Student: The target is a phosphoesterase from Gammaproteobacteria: MKVGIISDTHGLLRPEAVAALQGCERIIHAGDIGKGDIVQHVSAIAPVQVVSGNNDVGMPWADSVADVLHFDLEGWPTLLVHDIADVPAALRSDTRLVITGHSHKPLIQWRRDCLYINPGSAGRRRFKLPVTLVLLDVQPKALQPELIHLVP

The starting antibody Fv, numbered sequentially along each chain, is: VH: QVQLVQSGGEVKKPGASVKVSCKASGYYFIEYDISWVRQAPGQGLEWMGWIRPLNGKTNYEQKFQGRVTMTTDTSTGTAYMELRSLTSDDTAVYYCARLIPPETGGGNNRPMDVWGQGTTVTVSS VL: DIQLTQSPDSLAVSLGERATINCKSSQSLFFFLNQKNYLAWYQQKPGQPPKLLIYWASTRESGVPDRFSGSGSGTDFTLTISSLQAEDVAVYYCQQSYSGPLTFGGGTKVDIK

Here is the predicted structure of the unmutated complex.
Amino acid sequence: MKVGIISDTHGLLRPEAVAALQGCERIIHAGDIGKGDIVQHVSAIAPVQVVSGNNDVGMPWADSVADVLHFDLEGWPTLLVHDIADVPAALRSDTRLVITGHSHKPLIQWRRDCLYINPGSAGRRRFKLPVTLVLLDVQPKALQPELIHLVP
Amino acid sequence: QVQLVQSGGEVKKPGASVKVSCKASGYYFIEYDISWVRQAPGQGLEWMGWIRPLNGKTNYEQKFQGRVTMTTDTSTGTAYMELRSLTSDDTAVYYCARLIPPETGGGNNRPMDVWGQGTTVTVSS
Amino acid sequence: DIQLTQSPDSLAVSLGERATINCKSSQSLFFFLNQKNYLAWYQQKPGQPPKLLIYWASTRESGVPDRFSGSGSGTDFTLTISSLQAEDVAVYYCQQSYSGPLTFGGGTKVDIK
Repeated sequence: MKVGIISDTHGLLRPEAVAALQGCERIIHAGDIGKGDIVQHVSAIAPVQVVSGNNDVGMPWADSVADVLHFDLEGWPTLLVHDIADVPAALRSDTRLVITGHSHKPLIQWRRDCLYINPGSAGRRRFKLPVTLVLLDVQPKALQPELIHLVP
Repeated sequence: QVQLVQSGGEVKKPGASVKVSCKASGYYFIEYDISWVRQAPGQGLEWMGWIRPLNGKTNYEQKFQGRVTMTTDTSTGTAYMELRSLTSDDTAVYYCARLIPPETGGGNNRPMDVWGQGTTVTVSS
Repeated sequence: DIQLTQSPDSLAVSLGERATINCKSSQSLFFFLNQKNYLAWYQQKPGQPPKLLIYWASTRESGVPDRFSGSGSGTDFTLTISSLQAEDVAVYYCQQSYSGPLTFGGGTKVDIK
């Protein structure tokens, strides 16, 4: 299963991001969406799981977006939350995937049997941070992430 | 078997406080938010707020803001609701209820799939 | 805040006949992302806690008999009991889960005629 992981669009859905997400069977947005129509556009590509970020608070559309999700991603118990600071110290022992955003800094890191992913920001370039998303190949016994740079 | 078991009924005087417990079992406590709902005699259902055991986040209905405190003890799987400065208008059955797990739609507010048996609080002078 | 108005306040229906309960929302409960309406229906029998019957306007909770059905979209919703049984005597509440704060309808009491 090909999964697109995107975050921190801040009101900009780049054509490069749309192109990179083509062919995904699932898309995950880790928050700081910025505009409600971004979720609508992304959902036209594939079924979406989305959380709100700190900069989404107070927007009319954000009341309908949860700020934490626990779900099974094709046999991989997953926690999705915008800020890694909100990840509890006592995770369920069977959690295998933690997806966050907020920092705009890409992270792909195994911590014990759990993969931590921050796809970075797919929005406007901020300081010298890259503009990225992650494509994740979800297999019955493996998670294979690839960081995608959207712009040079 | 998912269960929510509440503490027993209480009789209080005006101005006192009450703290109701709700012991959860049969599921992963931190994955489900807990709502508190009350029902005055012969009246409808009134949502009071919810608490998220994951991180202690609360969301109180404006009517109760400043008078209610919701807490959890994740080590015992127990939720608590404390209501202060009681008046006779607070005489009701108080329910805890588990919100179904979050999904992309419906935000942080979700249907309540499992309810406690209720705790009767009587406020009389 | 989203207000829910139930009608009628009470109804009496003969055994085996259809009962129809309406719920109107002050704003749309339709969420575009998953194409669902965030309205639930609860049954409350005397001396018991509420029981979830229907969520997402039309999805029956596990263990709920087929005679209970939900319909509607946007702002107008209906709970239908196709063939009323004696055990269905209760108060029925709609509830929105679209936006905070959570709100309930005023309830509809269903009795046997």

Where does it sit?

Tutor: Mainly along target D63 to H70, with V39, Q40, V50, P88 and R92 around that stretch. All structures and binding effects here are computed, and none is measured.

Student: Is heavy N108V favourable for binding?

Tutor: No, it is predicted to be unfavourable. In CDR-H3, N108 hydrogen-bonds to the backbone of target D67. Valine's side chain cannot do that, which may be why no reliable pose emerges.

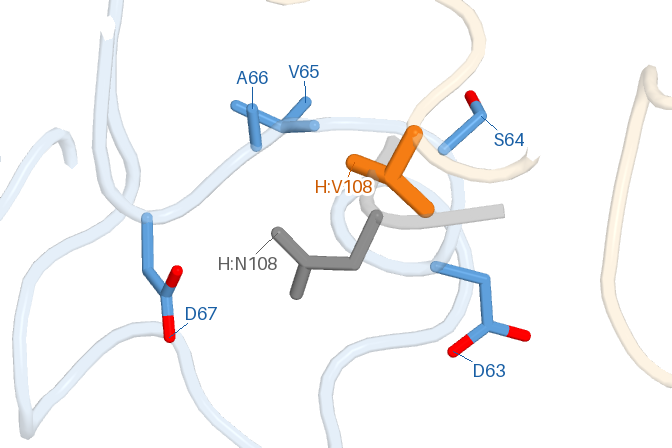
Heavy N108V near target D63 to D67, with the old side chain gray, the new one orange and the target blue. In every panel, a dashed line is a polar contact in that particular model; the text counts only contacts that most of the models share.

Student: Can heavy R52N be regarded as beneficial?

Tutor: No, the model finds it detrimental. This CDR-H2 arginine makes a salt bridge with target D67 and rests against V68. Short, neutral asparagine presumably cannot replace it, and the pose becomes uncertain.

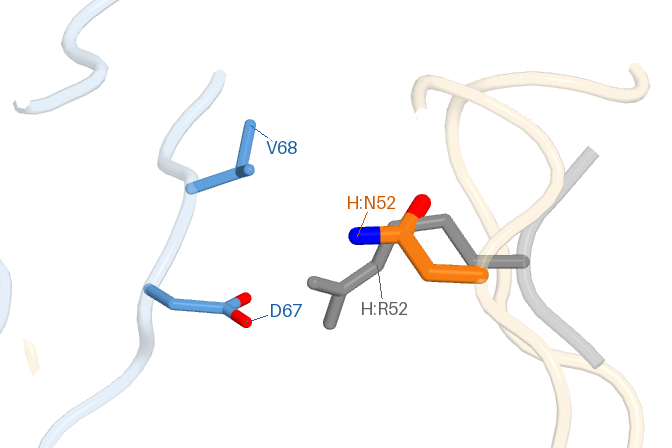
Heavy R52N beside target D67 and V68.

Student: Does heavy G107R weaken or strengthen the association?

Tutor: It is predicted to weaken it. G107, in CDR-H3, bonds backbone to backbone with target S64. That close approach may need glycine's small size or flexibility, as the mutant has no dependable placement.

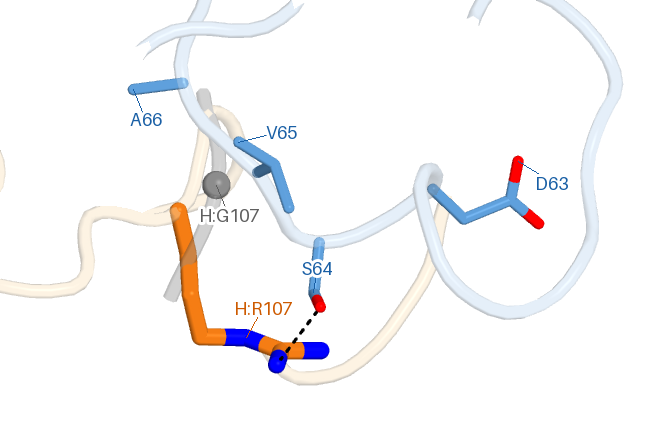
Heavy G107R near target D63 to A66.

Student: Does heavy L54F improve or worsen binding?

Tutor: It improves predicted binding, giving a new incumbent. In CDR-H2, leucine touches target V68 and P88. Phenylalanine also reaches H70, L79 and D86, so its ring seems to fill a largely hydrophobic patch better. Heavy N108 meanwhile trades its bond to target D67 for one to S64.

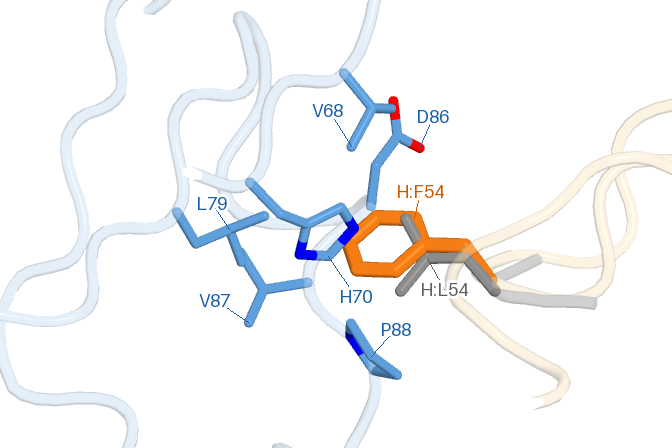
Heavy L54F among target V68, H70, L79, D86 and P88.

Student: Is heavy T104R a favourable change?

Tutor: Yes, the prediction is favourable, and it is carried forward. T104 has a backbone hydrogen bond to target Q49, whereas arginine makes no lasting contact. Any benefit is probably indirect: CDR-H3 rearranges its bonds, with heavy N108 now engaging target D63 and D67, and light F31 meets target W61.

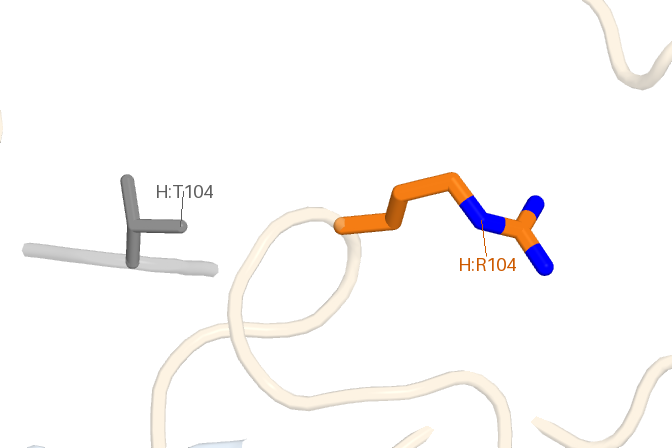
Heavy T104R, with the old binder laid onto the new pose.

Student: Is heavy P102M beneficial?

Tutor: No, it is computed to be highly detrimental. This CDR-H3 proline lies against target A66 and L69. Methionine keeps both and adds V68, but light F31 loses target W61 and V65, and light Y38 loses its bond to S64. Proline's rigidity may matter more than extra packing.

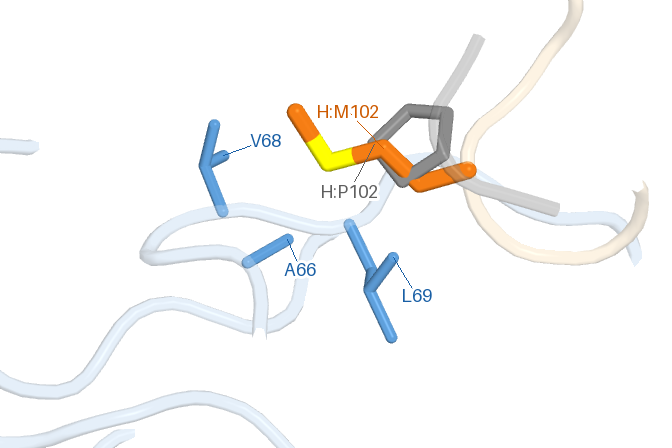
Heavy P102M against target A66, V68 and L69.

Student: Does light P101S weaken or strengthen the association?

Tutor: It greatly weakens it in the model. Neither residue at this CDR-L3 position keeps contact with the target, yet heavy N108 loses its bonds to target D63 and D67. The proline may brace neighbouring loops.

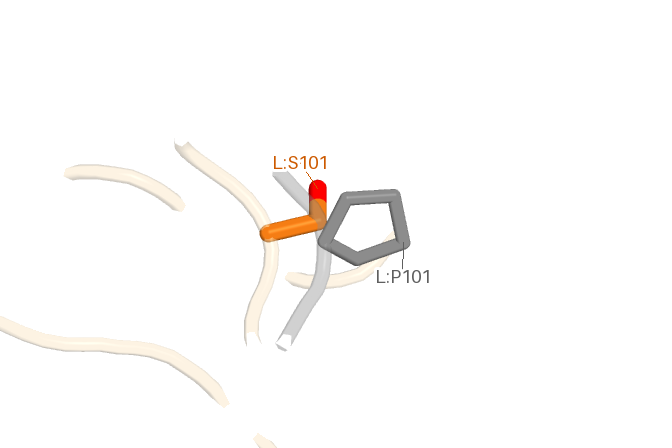
Light P101S, with the old binder laid onto the new pose.

Student: Does heavy N108R improve or worsen binding?

Tutor: It improves modelled binding and becomes the incumbent. Arginine gives up asparagine's bond to target D67 but keeps the backbone bond with D63, adding a salt bridge to D63 and a hydrogen bond to S52. A long, positive side chain plausibly suits these acidic surroundings.

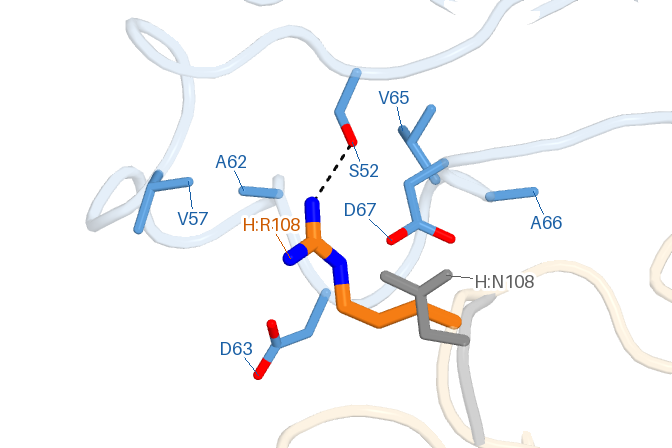
Heavy N108R near target S52, D63 and D67.

Student: Would heavy G105N be favourable?

Tutor: No, the prediction is unfavourable. This CDR-H3 glycine has no stable contact, and asparagine gains a backbone bond with target V50. However, heavy R108 loses its hydrogen bonds to target S52 and D63, suggesting a costly loop shift.

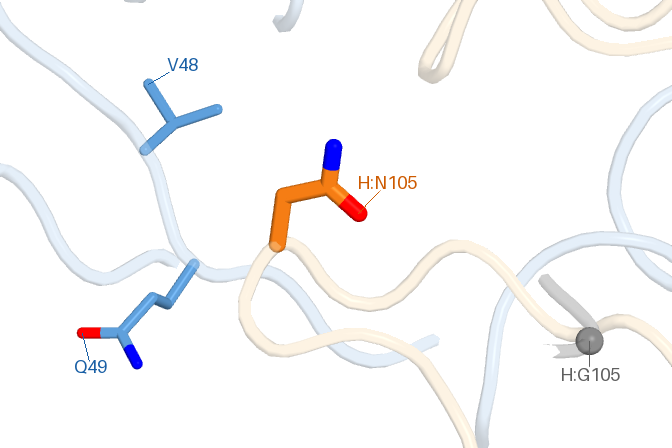
Heavy G105N near target V48 and Q49, with the old binder laid onto the new pose.

Student: Are heavy E103S, heavy R108N and light Y38L beneficial together?

Tutor: Yes, they are predicted to be beneficial, and all are kept. In CDR-H3, E103 only grazes target H70, while serine hydrogen-bonds to its backbone. The restored N108 gives up the salt bridge but bonds to the backbones of target A62 and D63. In CDR-L1, leucine loses tyrosine's hold on target S64. No single mutation can be given the credit.

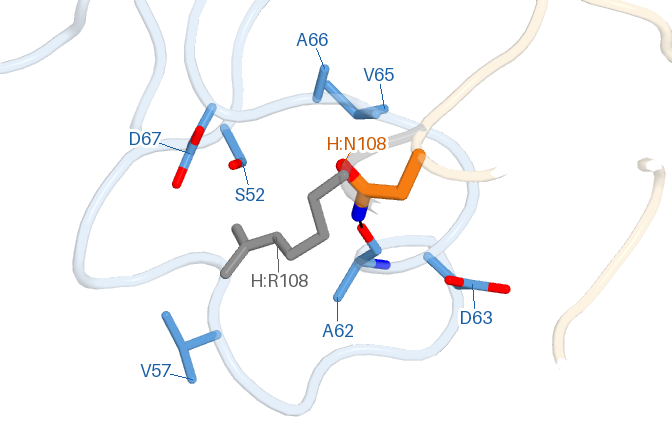
Heavy R108N near target S52, A62, D63 and D67.

Student: On this incumbent, does heavy G105N weaken or strengthen the association?

Tutor: It is expected to weaken it greatly. Neither residue holds the target here, but heavy P102 leaves target A66 and heavy N108 loses its backbone bond with D63. Again, glycine may allow the loop a better shape.

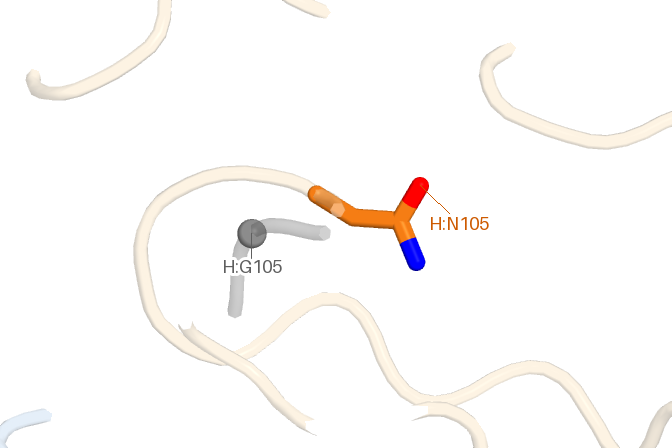
Heavy G105N in CDR-H3.

Student: Does light P101S improve or worsen binding now?

Tutor: It worsens predicted binding. The position stays clear of the target, and the only contact changes are gains elsewhere, so contacts don't explain this.

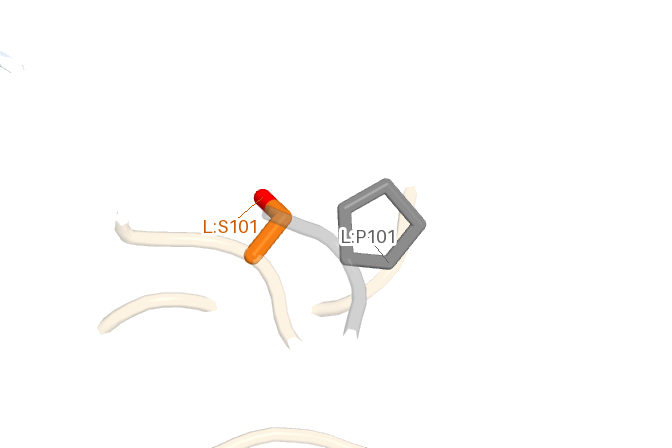
Light P101S in CDR-L3.

Student: Is heavy Y28R favourable?

Tutor: No, the model finds it very unfavourable. In CDR-H1, tyrosine lies against target R92. Arginine does too, but brings like charges together, which probably repel. Heavy N55 also loses its hydrogen bond to target D67.

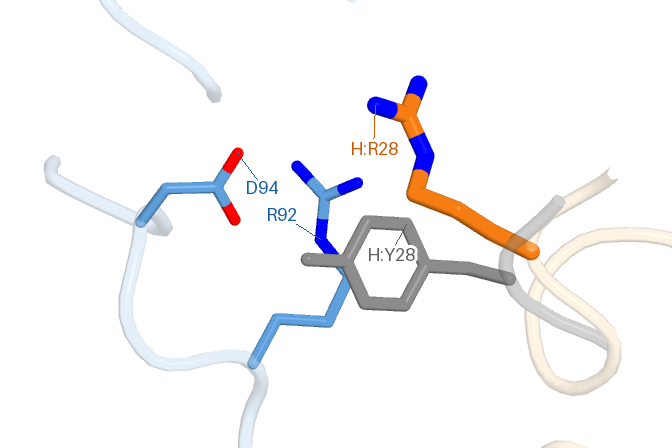
Heavy Y28R near target R92 and D94.

Student: Can heavy E31H, F54L and N108V together be regarded as beneficial?

Tutor: No, they are predicted to be highly detrimental, with no trustworthy pose. They remove the CDR-H1 glutamate that pairs with target R92, the ring against V68 and L79, and the amide beside A62. The changes at 54 and 108 each go against an earlier result, but their shares here are unknown.

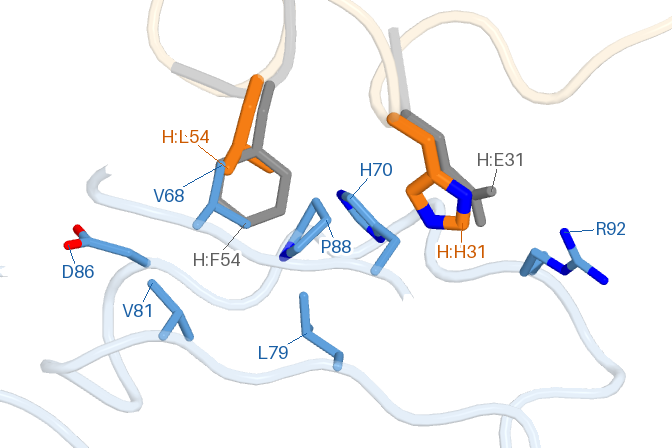
Heavy F54L and E31H near target V68, H70, L79 and R92, with the mutant laid onto the earlier design's pose.

Student: Do heavy G105N, light F32W and light G100S weaken or strengthen the association?

Tutor: Neither, by prediction, so the incumbent stays. In CDR-L1, F32 only brushes target V39 and Q40, while tryptophan packs against G36, V39 and W61. Heavy N105 skims target V48 and Q49, and light S100 loses glycine's faint contact with D63. The larger ring might offset a cost from N105, but it isn't tested alone.

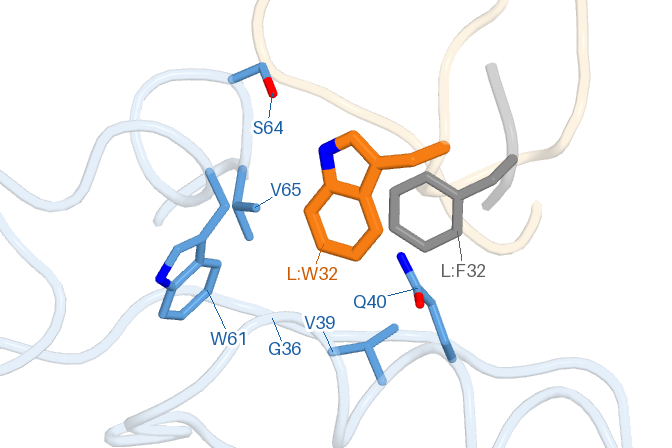
Light F32W near target G36, V39, Q40 and W61.

Student: Do heavy E31D, N108I and N109D improve or worsen binding?

Tutor: They make modelled binding much worse. D31 keeps the salt bridge to target R92. Isoleucine swaps the bonds to target A62 and D63 for a backbone bond with S64 and packing from S64 to A66. In CDR-H3, N109 hydrogen-bonds to target D63, while aspartate loses that contact and may be repelled. The mutations' separate effects are unresolved.

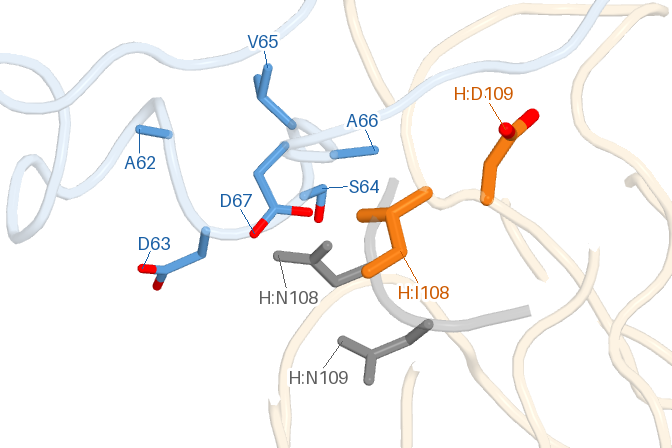
Heavy N108I and N109D near target A62 to D67.

Student: Which design is best overall?

Tutor: The one carrying heavy L54F, E103S and T104R with light Y38L. It is predicted to bind far better than the start, with a confidently modelled interface: VH: QVQLVQSGGEVKKPGASVKVSCKASGYYFIEYDISWVRQAPGQGLEWMGWIRPFNGKTNYEQKFQGRVTMTTDTSTGTAYMELRSLTSDDTAVYYCARLIPPSRGGGNNRPMDVWGQGTTVTVSS VL: DIQLTQSPDSLAVSLGERATINCKSSQSLFFFLNQKNLLAWYQQKPGQPPKLLIYWASTRESGVPDRFSGSGSGTDFTLTISSLQAEDVAVYYCQQSYSGPLTFGGGTKVDIK

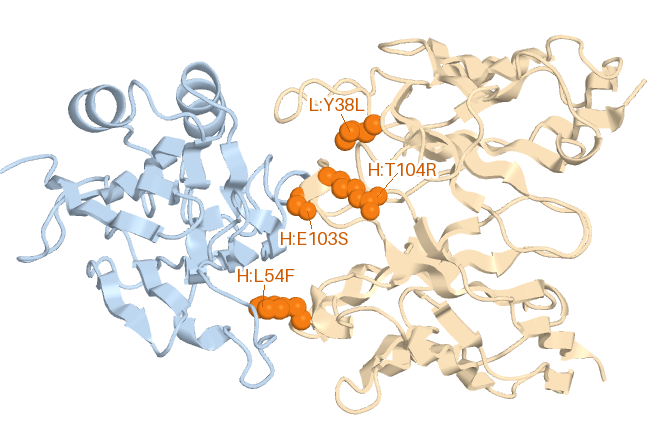
The final complex, with the target pale blue, the binder pale orange and side chains that differ from the start as orange spheres.

Student: What does this target want from a binder?

Tutor: The predictions favor an aromatic ring at heavy 54, against target V68, H70, L79 and P88. They favor matched charges: heavy R52 and K57 at target D67, and heavy E31 at target R92, with uncharged heavy Y28 alongside. Near target D63, heavy 108 does best with a hydrogen-bonding side chain, asparagine or arginine. The best design also bonds heavy N109 to target D63 and heavy S103 to the H70 backbone, while light F31 and L33 pack against target S64 and V50.

They also favor keeping the likely loop-shaping residues: heavy P102, G105 and G107, and light P101. Avoid branched hydrophobic side chains at heavy 108, a positive charge facing target R92, and extra local contacts that come at the expense of the rest of the interface.